Biochemist: The target is a bacterial rhodanese domain protein: MDHSPGFLKIVNEAQPRVKEITIEQARERLAKNPKAVLIDVREDSEWQKGHAAEAMHLGKGILERDIEKAIPDQNTELIMYCGGGFRSIMSADNAQKMGYKNVYSLAGGYKAMLQGQWPMKT

The starting antibody Fv, numbered sequentially along its heavy (HC) and light (LC) chains, is: VH: EVQLVQSGAEVKKPGESLKISCKGSGYNFARIYIGWVRQMPGKGLEWMGIIYPGASVIRYSPSFQGQVTISADKSITTAYLQWSSLKASDTAMYYCARPMFVGGLALEYWGQGTLVTVSS VL: DIVMTQTPLSSPVTLGQPASISCRSSQSLLQSNGGYYLSWLQQRPGQPPRLLIYKASTRASGVPDRFSGSGAGTDFTLKISRVEAEDVGVYYCMQNKPLPKTFGGGTKVEIK

A model of the two together, with the target as the first chain:
Amino acid sequence: MDHSPGFLKIVNEAQPRVKEITIEQARERLAKNPKAVLIDVREDSEWQKGHAAEAMHLGKGILERDIEKAIPDQNTELIMYCGGGFRSIMSADNAQKMGYKNVYSLAGGYKAMLQGQWPMKT
Amino acid sequence: EVQLVQSGAEVKKPGESLKISCKGSGYNFARIYIGWVRQMPGKGLEWMGIIYPGASVIRYSPSFQGQVTISADKSITTAYLQWSSLKASDTAMYYCARPMFVGGLALEYWGQGTLVTVSS
Amino acid sequence: DIVMTQTPLSSPVTLGQPASISCRSSQSLLQSNGGYYLSWLQQRPGQPPRLLIYKASTRASGVPDRFSGSGAGTDFTLKISRVEAEDVGVYYCMQNKPLPKTFGGGTKVEIK
Repeated sequence: MDHSPGFLKIVNEAQPRVKEITIEQARERLAKNPKAVLIDVREDSEWQKGHAAEAMHLGKGILERDIEKAIPDQNTELIMYCGGGFRSIMSADNAQKMGYKNVYSLAGGYKAMLQGQWPMKT
Repeated sequence: EVQLVQSGAEVKKPGESLKISCKGSGYNFARIYIGWVRQMPGKGLEWMGIIYPGASVIRYSPSFQGQVTISADKSITTAYLQWSSLKASDTAMYYCARPMFVGGLALEYWGQGTLVTVSS
Repeated sequence: DIVMTQTPLSSPVTLGQPASISCRSSQSLLQSNGGYYLSWLQQRPGQPPRLLIYKASTRASGVPDRFSGSGAGTDFTLKISRVEAEDVGVYYCMQNKPLPKTFGGGTKVEIK
């Protein structure tokens, strides 16, 4: 899917503030830190068609409203993914503005996770 | 140090059930795949399937689907390979193996193998 | 299923001489990020397999530099620059791209 110029503009503005990691780096981090949380920031309909096993669902549209209730410890390591790694850059940037200190965006998102044989559930 | 320790050799008759084990240590067992590989006497390696223990996500090779059961018990960091009714053709060495975190799921760690002999 | 074809089936080699093992896949093993999901395993007599090479060309920890991997697309090669007595065994390639994971048929390296 081609992204609109305005969307890409705000993603590109946020990107220097956001730590991006590969699916291999994410797999290692989650395996080595049992307290780390994998967050799917996609829409409900995307989640229902399939998602990473052991992911928490916090859709981008409600992330800022709900994240402090869901994950009250702002030192928790967070790895956020979306479909292609663009929406999760925006979500990671906002979580950092809210005080979460250890936030990553997964490069390539759900599509890369499928290609890398990430364990999935429906 | 990562270790995969398998249960001991088995001698069985056709029709009997069997469950062999692979205990993983030195890593977060629940958050990485562990799999099973068969090697028939004098033959090559065959991938049987894998399990992600944290969510019990299991994938079988088509050749082994319905022939074996792969399972895990996270509380004792142990994976299992199980037959409900053994055949003589199940005689083989069975290895458990765990992929790398990085490196494209290459099988970095291997158990020592469990020899299963099925004969009448 | 991706078929992995290894040649030769047997490679008798004089000590200190090189050995070369070929592995061909029925489909490209190229990842979207430009790497290759191909690994090489060594199985010494009576031993479990041991990882030598991953991502087609990266040596695993503790593997001597006389082992090297190369290739692209569907054609991959494992080379042993100077075969030593401890290198006797069977070598397998393995693809990690789609399920099911598949192995080559193996190449037996032996000292002649």

Structural biologist: Every structure and outcome here is a computed prediction, not a laboratory measurement.

Biochemist: The first candidate is HC Arg31Tyr, in CDR-H1. The arginine rests against target Leu30 and Ala31 and hydrogen-bonds to the Leu30 backbone. What happens?

Structural biologist: Predicted binding is far weaker than for the starting design, which remains the running best. No reliable pose emerges, but a rigid ring probably cannot reproduce arginine's flexible reach to that backbone.

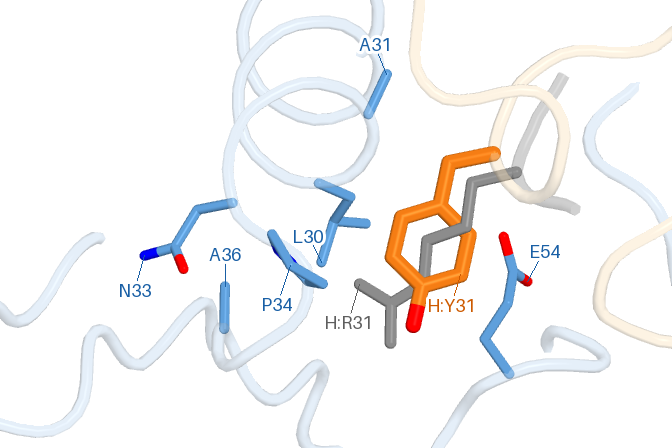
HC Arg31Tyr is shown near target Leu30, Ala31 and Glu54, with the old side chain gray, the new one orange and target residues blue. Each close-up shows one of several predicted models, with close polar atoms joined by dashes; only those that persist from model to model count as bonds in the text.

Biochemist: In CDR-H3, HC Leu105 lies against target Arg27 and Gln117. What about Leu105Thr?

Structural biologist: That is computed to be strongly unfavorable, and the antibody's placement becomes uncertain. Threonine, short and branched near the backbone, may fill this space poorly.

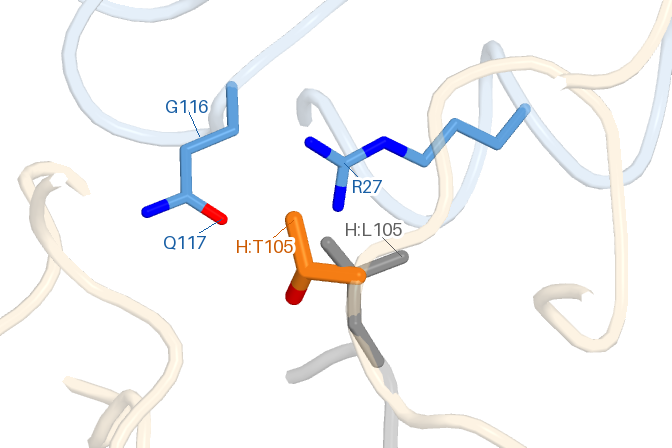
HC Leu105Thr is shown with target Arg27, Gly116 and Gln117.

Biochemist: Consider HC Asn28Glu/LC Leu99Asp. The CDR-H1 asparagine touches target Ala31 and hydrogen-bonds to its backbone, while the CDR-L3 leucine leans on target Gln117.

Structural biologist: Predicted binding is essentially unchanged, so neither edit is kept. The glutamate still touches Ala31 without the hydrogen bond, and the aspartate only grazes Gln117. Both original interactions seem dispensable here.

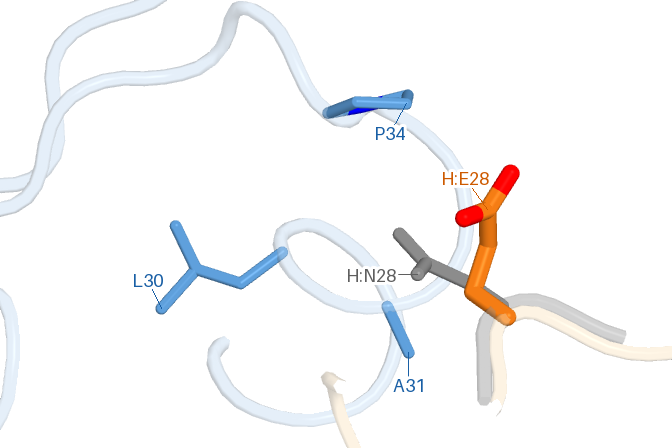
HC Asn28Glu appears beside target Leu30, Ala31 and Pro34.

Biochemist: How does HC Leu105Glu fare, putting an acid where leucine meets target Arg27 and Gln117?

Structural biologist: It gives much weaker predicted binding and is dropped. There is no dependable pose to show a salt bridge with Arg27, and partly burying a carboxylate may cost more than any pairing repays.

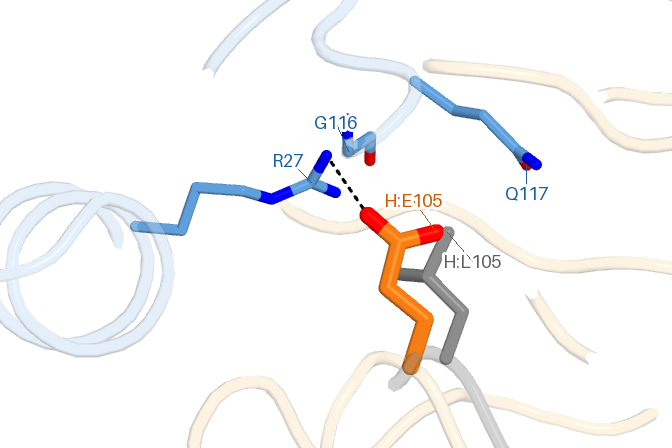
Target Arg27, Gly116 and Gln117 are drawn with HC Leu105Glu.

Biochemist: And HC Ala55Trp/LC Lys55Asn? The CDR-H2 alanine brushes target Ala53, Glu54 and Lys121, and the CDR-L2 lysine forms a salt bridge with target Glu24.

Structural biologist: The pair is computed to be very unfavorable, leaving the complex poorly defined. Tryptophan could crowd its neighbors, and asparagine cannot make the salt bridge, but their effects are inseparable here.

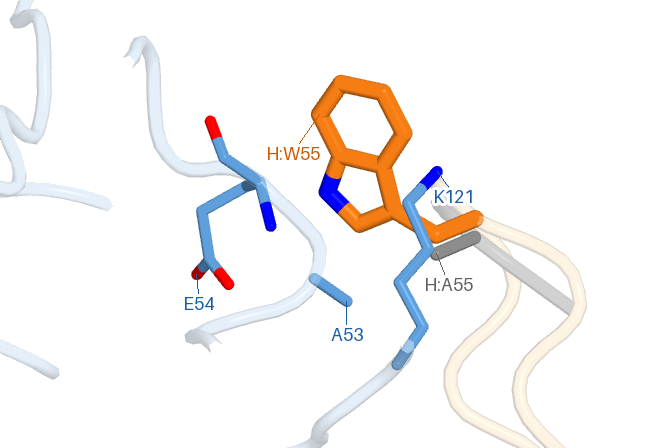
HC Ala55Trp is shown near target Ala53, Glu54 and Lys121.

Biochemist: The backbone of HC Gly104, in CDR-H3, hydrogen-bonds to target Glu24. What does Gly104Asn do?

Structural biologist: Predicted binding becomes far weaker, with no trustworthy arrangement of the partners. The loop may need glycine's small size or conformational freedom to present its backbone to the carboxylate.

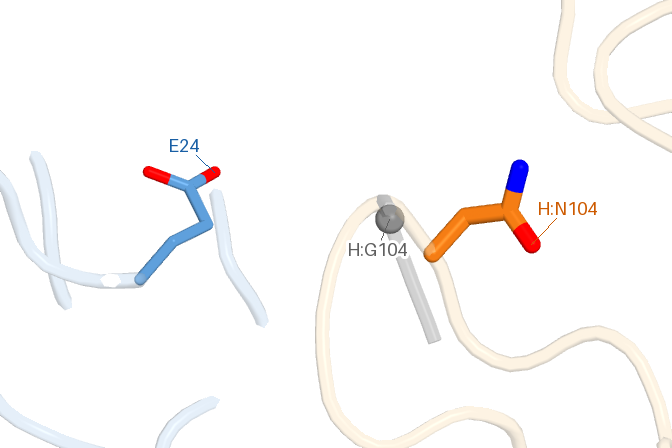
HC Gly104Asn appears with target Glu24.

Biochemist: Take HC Arg59Ser/Phe101Leu. The CDR-H2 arginine scarcely reaches target Met120, while the CDR-H3 phenylalanine covers target Glu28 and Ala31.

Structural biologist: This is computed to be about neutral, so the starting design stays. Serine makes no lasting contact, and leucine touches target Arg27, Glu28 and Ala31. HC Ile32 now meets Ala31 and HC Val102 meets Glu28, but LC Lys101 loses its hydrogen bond to target Gln117. Gains and losses may cancel.

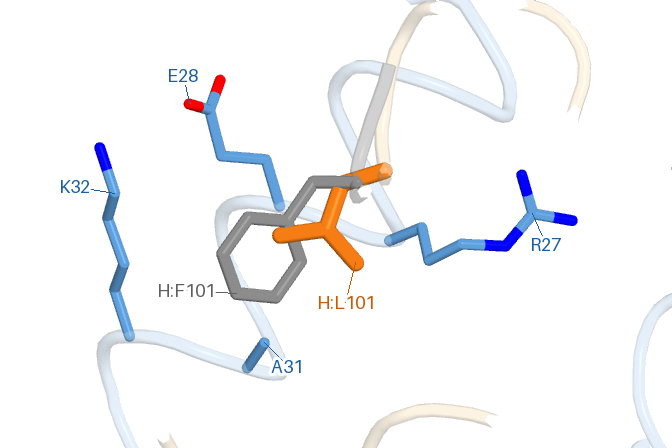
HC Phe101Leu is drawn with target Arg27, Glu28, Ala31 and Lys32.

Biochemist: What of HC Asn28Gln/Leu105Tyr, replacing the asparagine bonded to target Ala31 and the leucine against target Arg27 and Gln117?

Structural biologist: Predicted binding is weaker, and the pose is too uncertain to read. Since HC position 28 tolerates glutamate in another pair, the bulky tyrosine is the likelier cause, though it is not isolated.

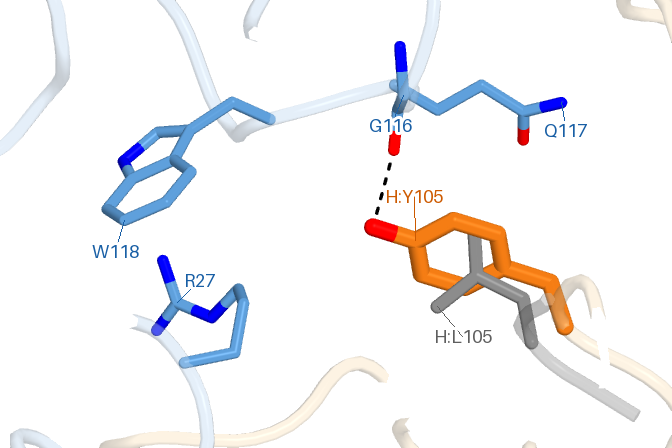
HC Leu105Tyr appears near target Arg27, Gly116, Gln117 and Trp118.

Biochemist: HC Arg31Ile changes the arginine that contacts target Leu30 and Ala31. How does it compare with the running best?

Structural biologist: It is computed to be strongly unfavorable, without a settled pose. Isoleucine offers nonpolar surface but no side-chain hydrogen bond, suggesting that arginine's length and polar tip matter.

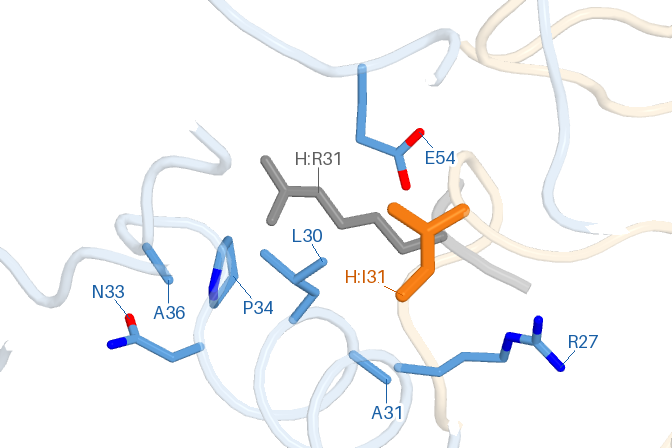
Target Arg27, Leu30, Ala31 and Glu54 are shown with HC Arg31Ile.

Biochemist: HC Phe101Tyr adds a hydroxyl to the ring lying on target Glu28 and Ala31. What follows?

Structural biologist: Predicted binding is stronger, making this the running best. Tyrosine keeps both contacts and reaches target Lys32. HC Val102 gains target Glu28, although LC Lys101 loses its bond to target Gln117. Broader coverage of the helix plausibly explains the gain.

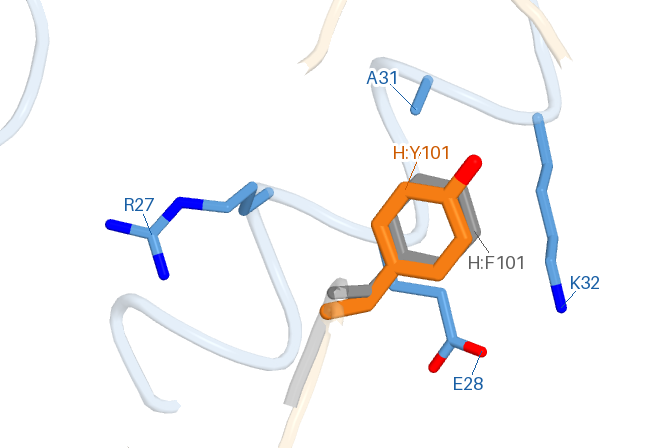
HC Phe101Tyr is shown beside target Arg27, Glu28, Ala31 and Lys32.

Biochemist: On that background comes LC Pro98Gln, in CDR-L3, where proline only skims target Gln117. What is the result?

Structural biologist: The edit is computed to be favorable and is carried forward. Glutamine hardly touches Gln117 either, so its own contacts do not explain this. LC Lys101 regains its hydrogen bond to Gln117, perhaps because removing proline lets the loop adjust.

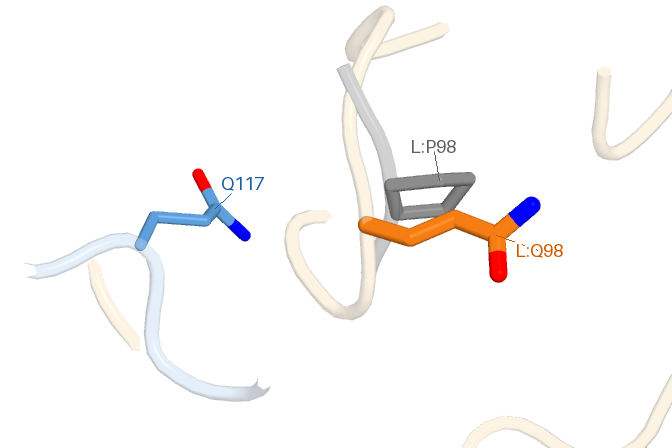
LC Pro98Gln is drawn with target Gln117.

Biochemist: HC Leu105Ile/LC Gln98Pro replaces the leucine now resting on target Gln117 and the glutamine grazing it. How does that candidate do?

Structural biologist: Predicted binding is far weaker, so both edits are discarded. No clear pose remains. Restoring proline undoes the previous gain, and isoleucine's branching may fit badly, but neither can take all the blame.

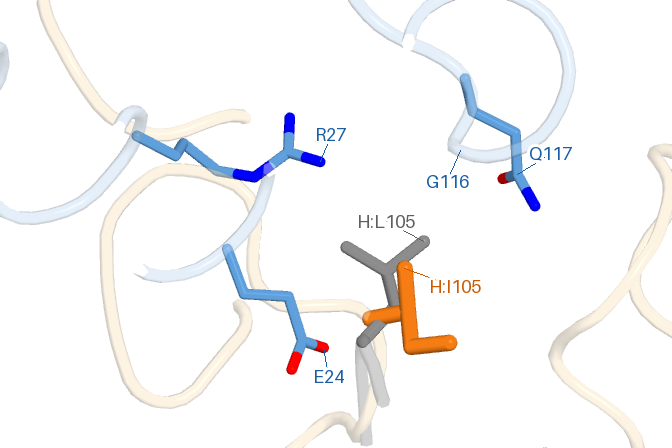
HC Leu105Ile is overlaid on the earlier design's pose, with target Glu24, Arg27, Gly116 and Gln117.

Biochemist: HC Val102, in CDR-H3, sits against target Glu24 and Glu28. What about Val102Tyr?

Structural biologist: It is computed to be unfavorable. The new tyrosine retains only Glu24, and HC Tyr101 loses target Lys32, though HC Leu105 recovers target Arg27. The larger ring may shift the loop along the helix.

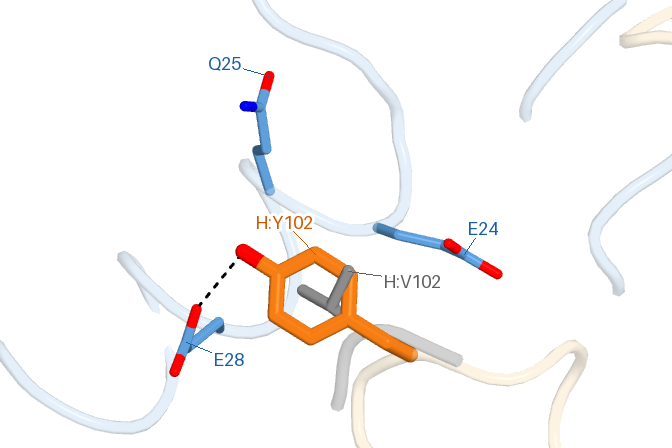
HC Val102Tyr appears with target Glu24, Gln25 and Glu28.

Biochemist: Consider HC Tyr33Phe/LC Gln31Phe. The CDR-H1 tyrosine touches target Pro119 and hydrogen-bonds to the target Gln117 backbone. The CDR-L1 glutamine contacts target Gln115 and bonds to its backbone.

Structural biologist: Together they give weaker predicted binding. HC Phe33 keeps Pro119 and LC Phe31 meets target Ile23, but both hydrogen bonds disappear. The new packing apparently fails to compensate, though either edit could dominate.

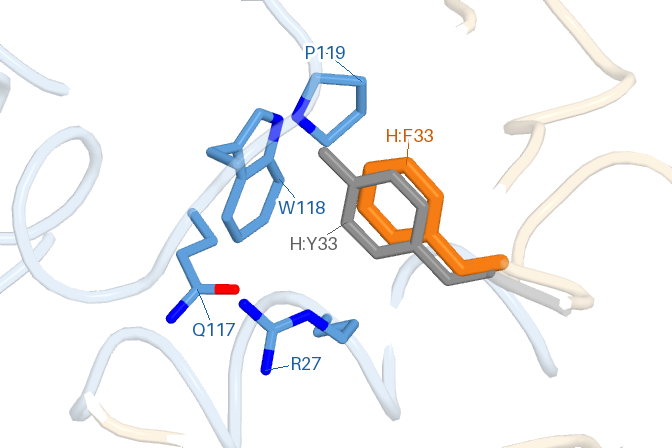
HC Tyr33Phe is shown with target Arg27, Gln117, Trp118 and Pro119.

Biochemist: In the running best, HC Arg31 touches target Ala31 and forms a salt bridge with target Glu54. What does Arg31Leu give?

Structural biologist: Much weaker predicted binding, and no convincing pose. Like tyrosine and isoleucine, leucine lacks the long, positively charged side chain that this site seems to prefer.

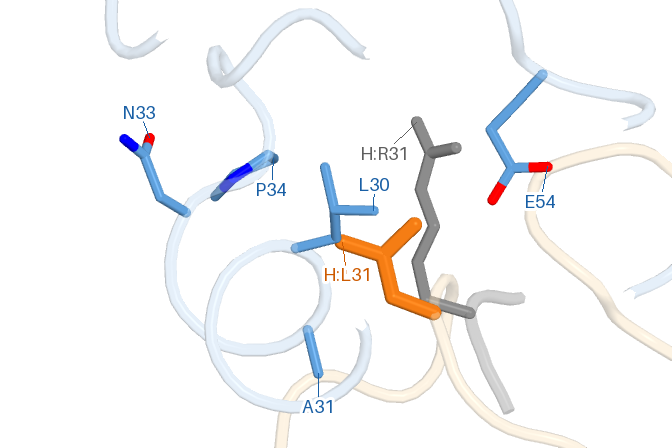
Target Leu30, Ala31 and Glu54 are drawn with HC Arg31Leu.

Biochemist: And HC Leu105His/LC Lys55Tyr, changing the leucine on target Gln117 and the lysine paired with target Glu24?

Structural biologist: This candidate is computed to be favorable and becomes the running best. Histidine hydrogen-bonds to the target Gly116 backbone, and tyrosine replaces the Glu24 salt bridge with a hydrogen bond. Target Arg27 gains hydrogen bonds with the HC Arg31 backbone and with HC Tyr52, which also lies against it. The wider polar network may be responsible, with credit belonging to the pair.

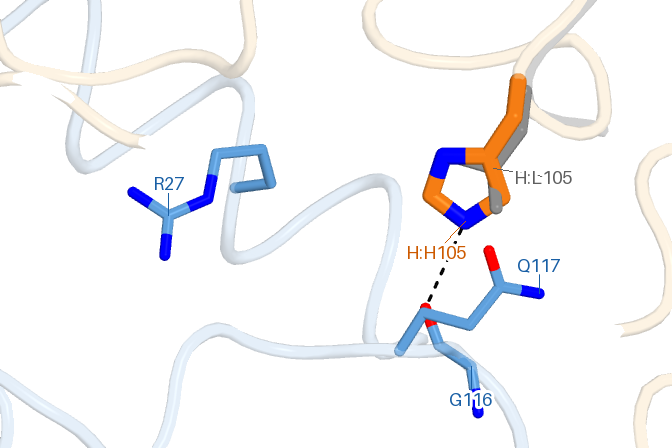
HC Leu105His appears beside target Arg27, Gly116 and Gln117.

Biochemist: What about HC Tyr101Pro/His105Asn? The tyrosine spans target Glu28, Ala31 and Lys32, and the histidine bonds to target Gly116.

Structural biologist: Predicted binding is far weaker, so the pair is not kept. Proline retains only Glu28, asparagine merely brushes target Glu24, Gly116 and Gln117, and HC Val102 loses target Gln25. New packing by HC Arg31, HC Ile32 and LC Tyr55 apparently cannot offset the lost helix coverage and hydrogen bond.

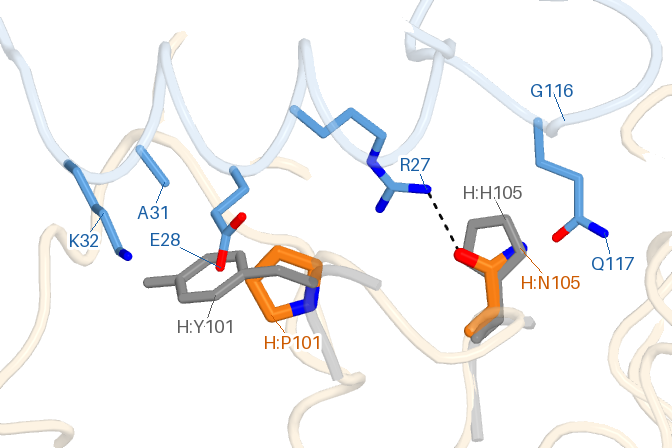
HC Tyr101Pro/His105Asn is shown with target Arg27, Glu28, Ala31, Lys32, Gly116 and Gln117.

Biochemist: Which design is best overall?

Structural biologist: The one carrying HC Phe101Tyr/Leu105His and LC Lys55Tyr/Pro98Gln. Its interface is confidently modelled, and its predicted binding is far stronger than the starting design's. Its sequence is: VH: EVQLVQSGAEVKKPGESLKISCKGSGYNFARIYIGWVRQMPGKGLEWMGIIYPGASVIRYSPSFQGQVTISADKSITTAYLQWSSLKASDTAMYYCARPMYVGGHALEYWGQGTLVTVSS VL: DIVMTQTPLSSPVTLGQPASISCRSSQSLLQSNGGYYLSWLQQRPGQPPRLLIYYASTRASGVPDRFSGSGAGTDFTLKISRVEAEDVGVYYCMQNKQLPKTFGGGTKVEIK

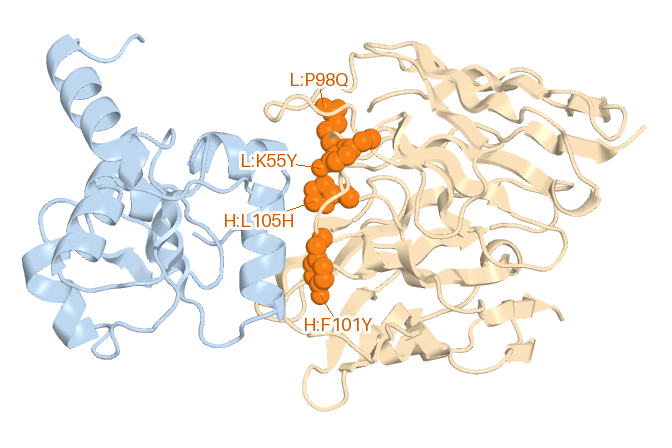
The final complex shows the target in pale blue and the binder in pale orange, with side chains that differ from the start as orange spheres.

Biochemist: What does this target want from a binder?

Structural biologist: Along the target's Glu24 to Lys32 helix, the predictions favor tyrosine at HC 101, compact valine at HC 102, and HC Gly103 and Gly104 offering their backbones to Glu24. They favor arginine at HC 31, reaching both the target Leu30 backbone and target Glu54, with HC Tyr52 also engaging Glu54.

Around target Gln115 to Pro119, they favor side chains that hydrogen-bond to the target backbone: HC Tyr33, LC Gln31 and HC His105, the histidine supported only in combination with LC Tyr55. CDR-L3 holds target Gln117 and does better with glutamine than proline at LC 98.

They argue against hydrophobic or aromatic replacements at HC 31, a large ring at HC 102, asparagine at HC 104, and threonine or glutamate at HC 105. Isoleucine, tyrosine and asparagine at HC 105, proline at HC 101 and tryptophan at HC 55 also look risky, although that evidence comes only from paired edits.